The binder covers a patch of a bacterial nicotinamidase-related amidase where a short strand, a helix and nearby loops present a mixture of hydrophobic and charged side chains. It is an 82-residue minibinder that meets this surface mainly with its first two helices and the loop connecting them.

Target sequence: MESKIRPDEAVLIFGDLQVGIAELPLTVSTESLKRSAWGLARLGEIFNIPTLAMTIPKSDGGLPEIIPEIDGTRTQYDKFLRTTPDSFANEAFRRAIEDTGRKTLIVCGVATEICLYWLALSGIAQGYKVYVVVDVCGGLSVRSEDAAFRRFEAAGAVMTSVVSLAGELAGDFTEPPGRDAVEVIYKMIGA

Starting binder sequence: KSKLEKLREYKNSLVTSAKYLLESPNPSEEQLEQYISFFENLIRAVRKAGKDSDEPEEYQEIVEELEKYLEKVKEALREARR

A model of the two together, with the target as the first chain:
């Protein structure tokens, strides 16, 4: 039985949650994806989890913009660009994770079958414990996304959700930071 | 956030990621070429925004810092091709 996630051992990674991609016709509604991304970004802030965002260039050559649900929520995070599917092929990204000294990755993003697929599998191959936050993921079809999730789990990833992660991180929910985590759950439900 | 603030934050992010790449003992030619393109694209975007701006000196300062790092990445590519 694995022990619960510890925030001081984790790095949070958002994959391609950028304007234009987050609004694609995905397996989840744009509204649901953005609400869950906000919740996860809030948890990262509450528990002081180092946060990285991977992006790809826009098709018109313009610079990617992280969705405001993340960018307006985090006080600090690092952004990276890539032009190939596997985020771990980006040396700068790889070294930024290594510099944290942490061995757990909390990952999410779009598309589940491409950006997240490589982030999860390459993360595991590099020796990280990987948590996939499924409600902050969006796939291109239900069938292909389901196959990707099964592949991640078979490779050893922990499949979780924002609410379950909040509960796991919270500890004593009558005191900060746990109380703040429970408030995120309430706001996601009422949003 | 203003357009200037967004571009400044993007510049900071790109510079930070380039520093990681430049500190690598064996940065790949492909990665260095990608970063050259990233810097060139951002410089182009900042110059375009600065043309219509009330604060052209602020945009020029961003361009100058980006050009400094672009040259560092180009130097690293020349070394990798050695």
């Amino acid at each position: 039985m694995e022990s619960k996630i510890r925030p001081d051992e984790a790095v949070l990674i958002f994959g391609d949650l950028q304007v234009g991609i987050a609004e694609l016709p995905l397996t989840v509604s744009t509204e649901s994806l953005k609400r869950s991304a906000w919740g996860l970004a809030r948890l990262g802030e509450i528990f002081n989890i180092p946060t990285l965002a991977m992006t790809i260039p826009k098709s018109d050559g313009g610079l990617p913009e992280i969705i405001p649900e993340i960018d307006g929520t985090r006080t600090q995070y690092d952004k990276f660009l890539r032009t190939t599917p596997d985020s771990f092929a980006n040396e700068a990204f790889r070294r930024a994770i290594e510099d944290t000294g942490r061995k757990t990755l909390i990952v999410c993003g779009v598309a589940t079958e491409i950006c997240l697929y490589w982030l999860a599998l390459s993360g595991i191959a590099q020796g990280y414990k990987v948590y996939v936050v499924v409600d902050v993921c969006g796939g291109l079809s239900v069938r292909s996304e389901d196959a990707a999730f099964r592949r991640f789990e078979a490779a050893g990833a922990v499949m979780t959700s924002v609410v379950s992660l909040a509960g796991e991180l919270a500890g004593d929910f009558t005191e900060p930071p746990g109380r703040d985590a429970v408030e995120v759950i309430y706001k996601m439900i009422g949003a | 956030k203003s357009k200037l603030e967004k571009l400044r934050e993007y510049k900071n992010s790109l510079v930070t990621s380039a520093k990681y790449l430049l500190e690598s003992p064996n940065p790949s030619e492909e990665q260095l070429e990608q970063y050259i393109s990233f810097f060139e694209n951002l410089i182009r975007a900042v110059r375009k925004a600065g043309k219509d701006s009330d604060e052209p000196e602020e945009y020029q300062e961003i361009v100058e810092e980006l050009e400094k790092y672009l040259e560092k990445v180009k130097e690293a590519l020349r070394e990798a091709r050695r």

All structures and effects on binding here are computed rather than measured, reflecting how a model judges each predicted interface. Every trial makes substitutions in the parent sequence, meaning the best binder so far, and is compared with it.

## Trial 1

What happens with Lys1Asn/Phe38Glu, at the binder's N-terminus and in its second helix? The pair is disfavored by the calculation. In the parent sequence, Lys1 forms a salt bridge with target Asp71, and Phe38 rests on target Leu81 and Thr83. The variant cannot be placed reliably. A carboxylate probably suits that leucine poorly, but either substitution could be responsible.

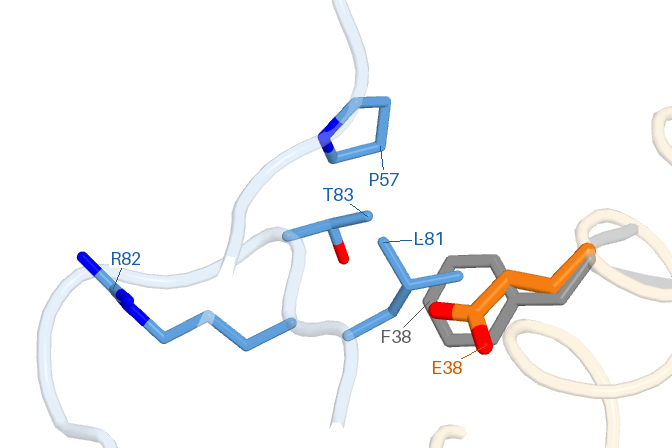
Phe38Glu, overlaid on the parent pose near target Leu81 and Thr83, with the old side chain gray, the new one orange and target residues blue. The close-ups each come from a single predicted structure, whose polar contacts are dashed; only those that persist from model to model count as bonds in the text.

## Trial 2

How does Lys1Ala fare as a lone change at the N-terminus? The calculation disfavors it. Alanine cannot form the salt bridge to target Asp71, and no dependable binding arrangement emerges, suggesting that this charge pair helps position the starting binder.

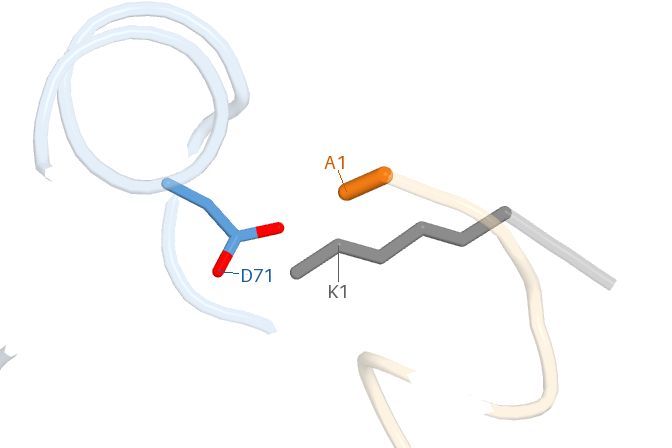
Lys1Ala beside target Asp71.

## Trial 3

What does Ser24Arg do in the connecting loop? It is disfavored. Ser24 hydrogen-bonds to target Glu91, and although arginine could in principle pair with that acid, the variant's placement is uncertain. Opposite charges also need a suitable geometry, which may be missing here.

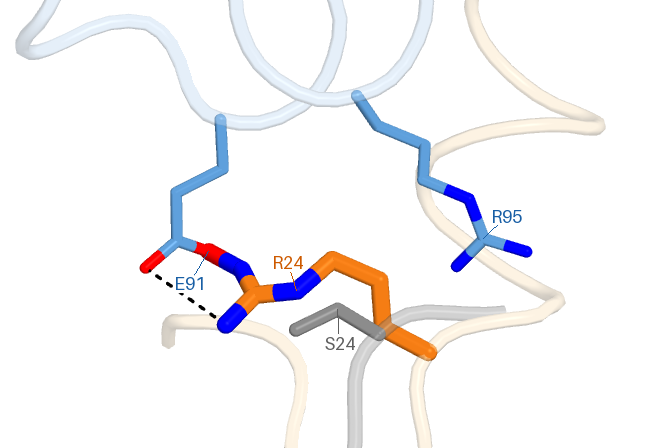
Ser24Arg with target Glu91 and Arg95.

## Trial 4

How does the same loop respond to Pro27Tyr? This substitution is disfavored by the calculation. Pro27 only grazes target Glu91, so lost contact hardly explains why the binder no longer docks convincingly. Proline restricts the backbone and may help shape the loop.

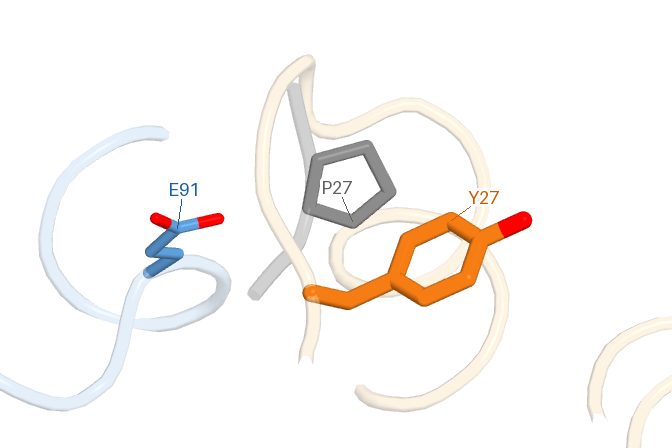
Pro27Tyr near target Glu91.

## Trial 5

What if Leu21Arg/Tyr35Arg puts an arginine on each interface helix? The calculation disfavors the combination. Binder Leu21 lies lightly against target Glu91 and Ala92, and binder Tyr35 against target Leu81, Asn90 and Ala92. The variant has no settled position, perhaps because long, charged side chains disturb local packing, though their effects cannot be separated.

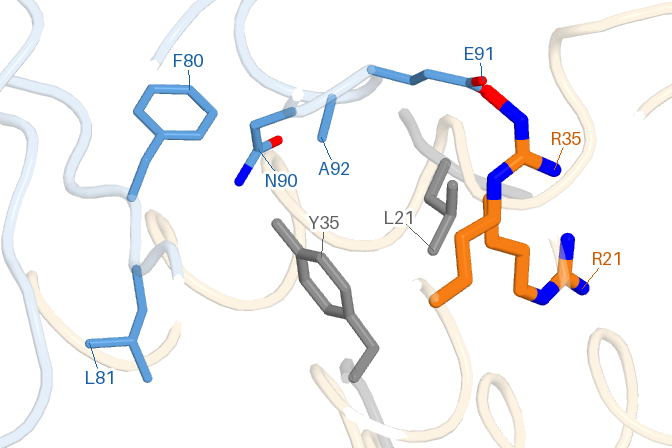
Leu21Arg/Tyr35Arg among target Leu81, Asn90, Glu91 and Ala92.

## Trial 6

What comes of Glu23Arg/Ser28His, in the first helix and connecting loop? The calculation strongly favors this variant, which becomes the parent sequence. Glu23 has no consistent partner, whereas Arg23 forms a salt bridge with target Asp99. His28 keeps serine's backbone hydrogen bond to target Glu91 and adds side-chain bonding and packing there. Binder Tyr20 also gains a hydrogen bond to target Asp78. This trial alone cannot divide the credit.

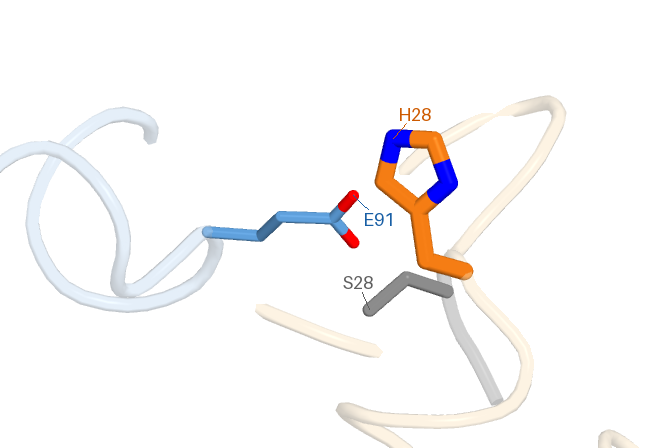
Ser28His beside target Glu91.

## Trial 7

How does Tyr20His/Gln31Glu, spanning both interface helices, compare? It is strongly disfavored. Tyr20 bonds to target Asp78 and lies across Phe80, Ala92, Arg95 and Ala96, while binder Gln31 hydrogen-bonds to the backbone of target Glu91. The variant yields no trustworthy complex. Histidine covers less surface and glutamate lacks glutamine's hydrogen-bond donor, so either could contribute.

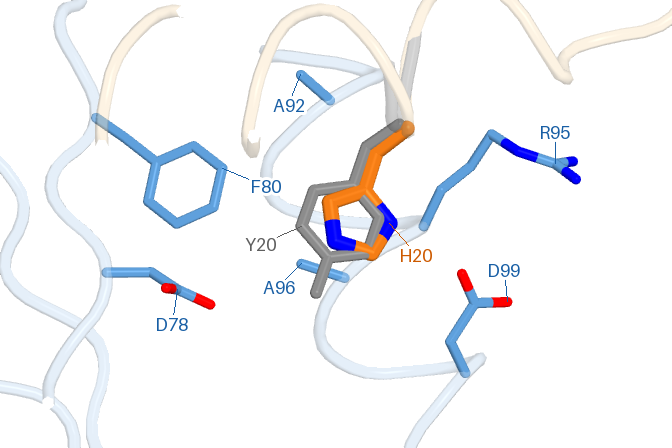
Tyr20His with target Asp78, Phe80, Ala92, Arg95 and Ala96.

## Trial 8

What happens when His28Ser restores the original loop residue? The reversal is favored by the calculation and carried forward. Serine makes backbone and side-chain hydrogen bonds to target Glu91 without histidine's packing, so the contacts do not explain the gain. Only Glu23Arg now differs from the start, which identifies it as the source of the earlier improvement.

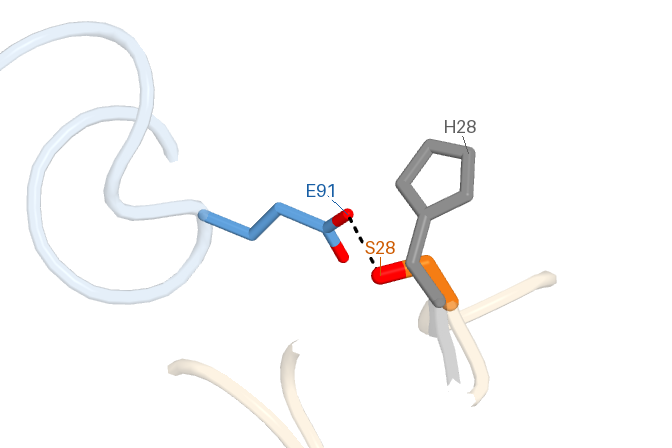
His28Ser beside target Glu91.

## Trial 9

What does an added hydroxyl, through Phe38Tyr, do to the second helix? The calculation strongly disfavors it. The ring still meets target Leu81 but loses Thr83. Elsewhere, binder Tyr20 loses contact with target Asp99, and binder Tyr35 its hydrogen bond to target Asn90. Accommodating the hydroxyl may shift the wider interface.

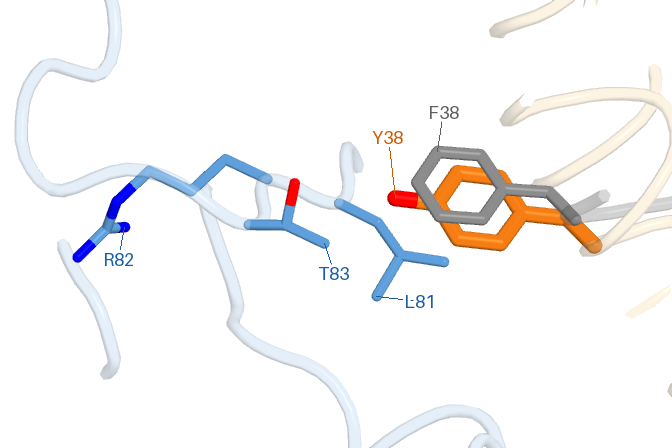
Phe38Tyr with target Leu81, Arg82 and Thr83.

## Trial 10

How does Tyr10Phe/Phe38Ala, changing an aromatic residue on each helix, turn out? The pair is heavily disfavored. In the parent sequence, Tyr10 covers target Leu63 and Pro64, and Phe38 covers target Leu81 and Thr83. The variant's docking is unresolved. Removing the ring at position 38 is a plausible cause, but the missing hydroxyl at position 10 could matter too.

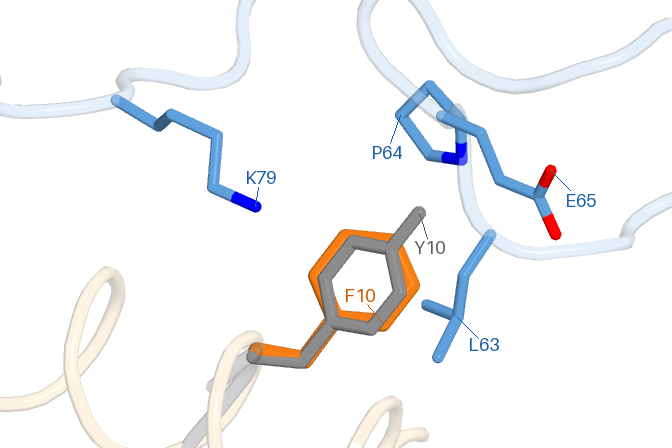
Tyr10Phe, overlaid on the parent pose near target Leu63, Pro64 and Lys79.

## Trial 11

What follows from Leu42Trp in the second helix? It is disfavored by the calculation. Tryptophan keeps leucine's contact with target Leu63 and reaches Pro64, while binder Lys6 and Leu7 gain packing against target Glu65 and Leu63, respectively. These contacts leave the result unexplained: touching more of the target need not improve predicted binding.

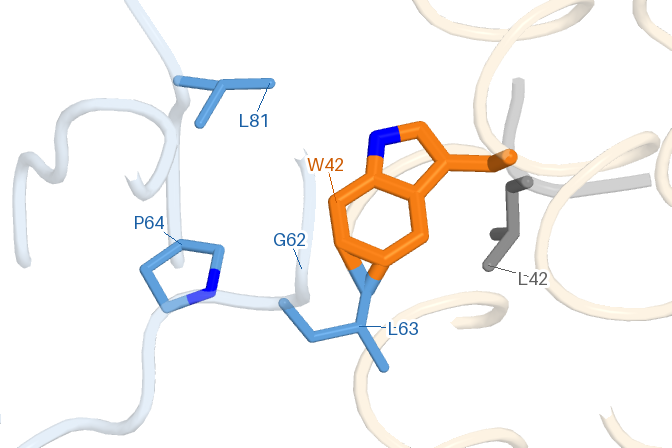
Leu42Trp near target Leu63, Pro64 and Leu81.

## Trial 12

How does Ser24Val fare in the connecting loop? The calculation favors it, and it joins the parent sequence. Serine at this stage only brushes target Arg95, whereas valine nestles against both Glu91 and Arg95, probably using their nonpolar stems. Binder Arg23 also gains packing and a backbone hydrogen bond with Arg95, despite their like charges. Given the earlier arginine result, position 24 seems to suit a compact, nonpolar side chain.

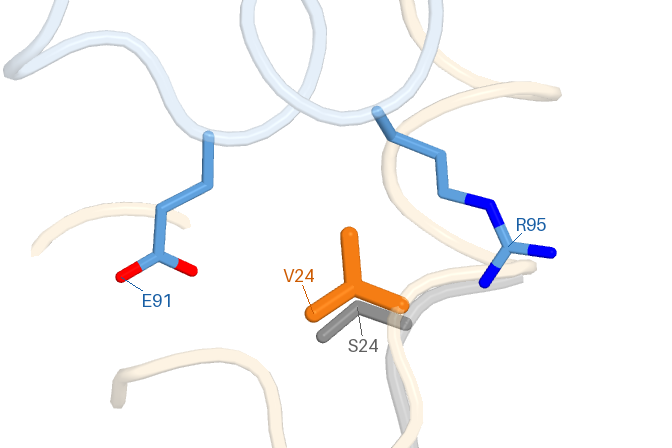
Ser24Val with target Glu91 and Arg95.

## Trial 13

What is the effect of Leu21Lys in the first helix? It is strongly disfavored. Leu21 has only marginal contact with target Glu91 and Ala92, yet lysine leaves the binder without a clear placement. Together with the variant containing Leu21Arg, this hints that leucine supports the binder's own hydrophobic packing.

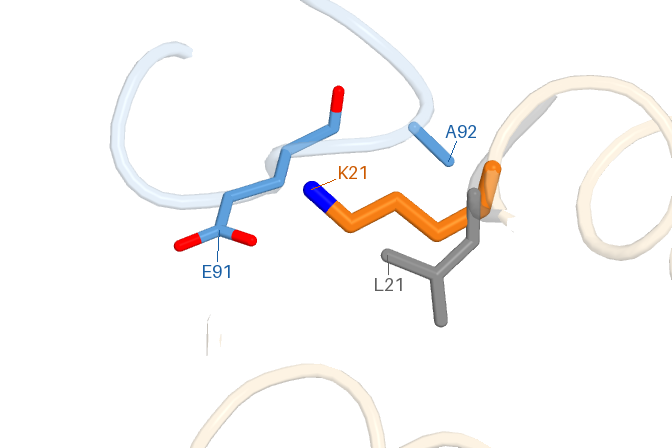
Leu21Lys, overlaid on the parent pose near target Glu91 and Ala92.

## Trial 14

How does Pro27Tyr behave now that the loop carries valine? The calculation disfavors it by a wide margin. Proline still makes little contact with target Glu91, and the tyrosine variant again cannot be positioned with confidence. A role in loop shape would fit both backgrounds.

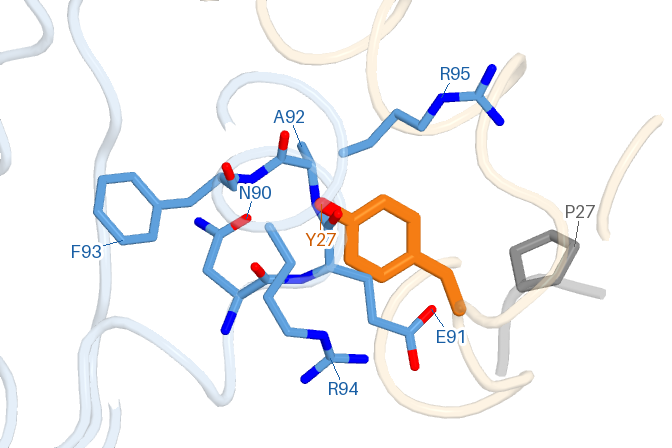
Pro27Tyr, overlaid on the parent pose near target Glu91 and Arg95.

## Trial 15

What if that loop substitution is combined with one in the first helix, as Tyr10Asp/Pro27Tyr? The combination is strongly disfavored. Asp10 keeps contact with target Leu63 and forms a salt bridge with Lys79, but loses tyrosine's packing on target Pro64 and hydrogen bond to its backbone. Binder Tyr27 merely skims target Glu91 and Arg95. Other contacts rearrange, with binder Ser17 leaving target Phe80. Since Pro27Tyr alone is already costly, the aspartate's share is unclear.

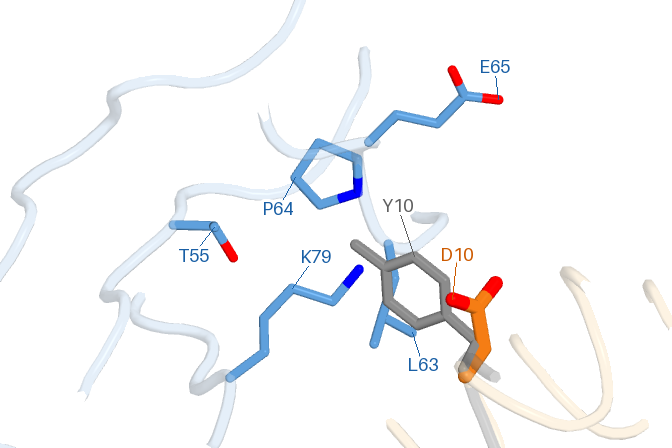
Tyr10Asp with target Leu63, Pro64 and Lys79.

## Trial 16

What does Gln31Asn/Ala45Ile do along the second helix? It is favored by the calculation, and both substitutions are kept. The shorter Asn31 gives up packing on target Asn90 but hydrogen-bonds to the backbone of Ala89 as well as Glu91. Binder Ile45 reaches target Leu63, where alanine has no lasting contact. Either change, or both, could account for the gain.

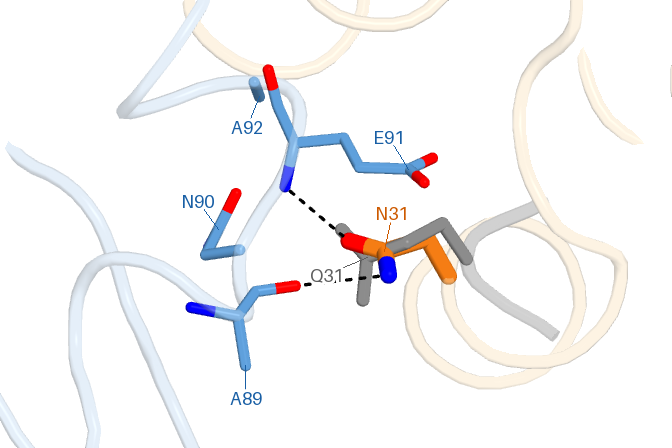
Gln31Asn beside target Ala89, Asn90 and Glu91.

## Trial 17

How does Tyr20Met, a flexible chain in place of a ring on the first helix, compare? The calculation disfavors it. Methionine retains contact with target Phe80, Ala92 and Ala96, but loses Arg95, Asp99 and the hydrogen bond to Asp78. Binder Tyr35 also leaves target Ala92. Hydrophobicity alone seems not to replace tyrosine's breadth and polar tip.

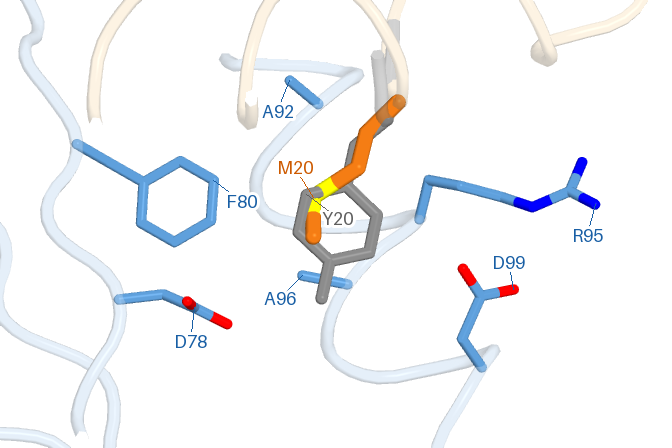
Tyr20Met with target Asp78, Phe80, Ala92, Arg95, Ala96 and Asp99.

## What this target wants

The best design overall comes from trial 16. It carries Glu23Arg/Ser24Val/Gln31Asn/Ala45Ile and is strongly favored over the start, with a confidently predicted interface.

Final binder sequence: KSKLEKLREYKNSLVTSAKYLLRVPNPSEENLEQYISFFENLIRIVRKAGKDSDEPEEYQEIVEELEKYLEKVKEALREARR

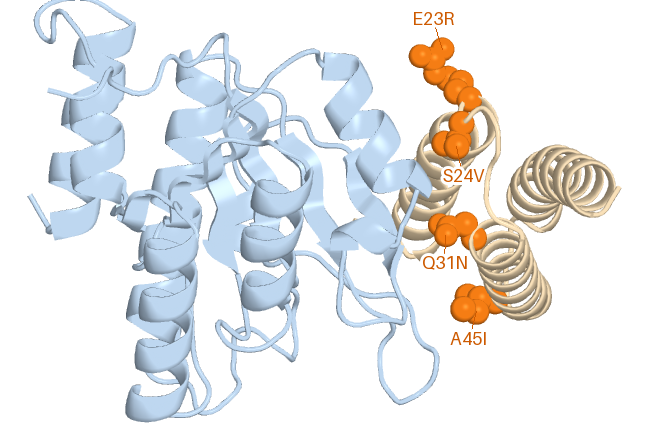
The final complex, with the target pale blue, the binder pale orange and side chains that differ from the start as orange spheres.

Along the target's helix, the predictions favor binder Arg23 opposite target Asp99, and a compact, nonpolar Val24 against target Glu91 and Arg95. They prefer tyrosine at binder position 20, spanning the target's strand and helix while bonding to Asp78. Small polar residues, Ser28 and Asn31, supply hydrogen bonds around target Glu91.

Across the rest of the patch, they favor binder Phe38 on target Leu81 and Thr83, with binder Tyr10, Leu42 and Ile45 gathered around target Leu63. Support for Asn31 and Ile45 comes only as a pair. Binder Leu21 and Pro27 appear worth keeping despite their scant contacts, as does Lys1, although its salt bridge is not among the final contacts.

The predictions argue against charge at binder position 21, arginine at 24, tyrosine at 27, tryptophan at 42, and even an added hydroxyl on the ring at 38.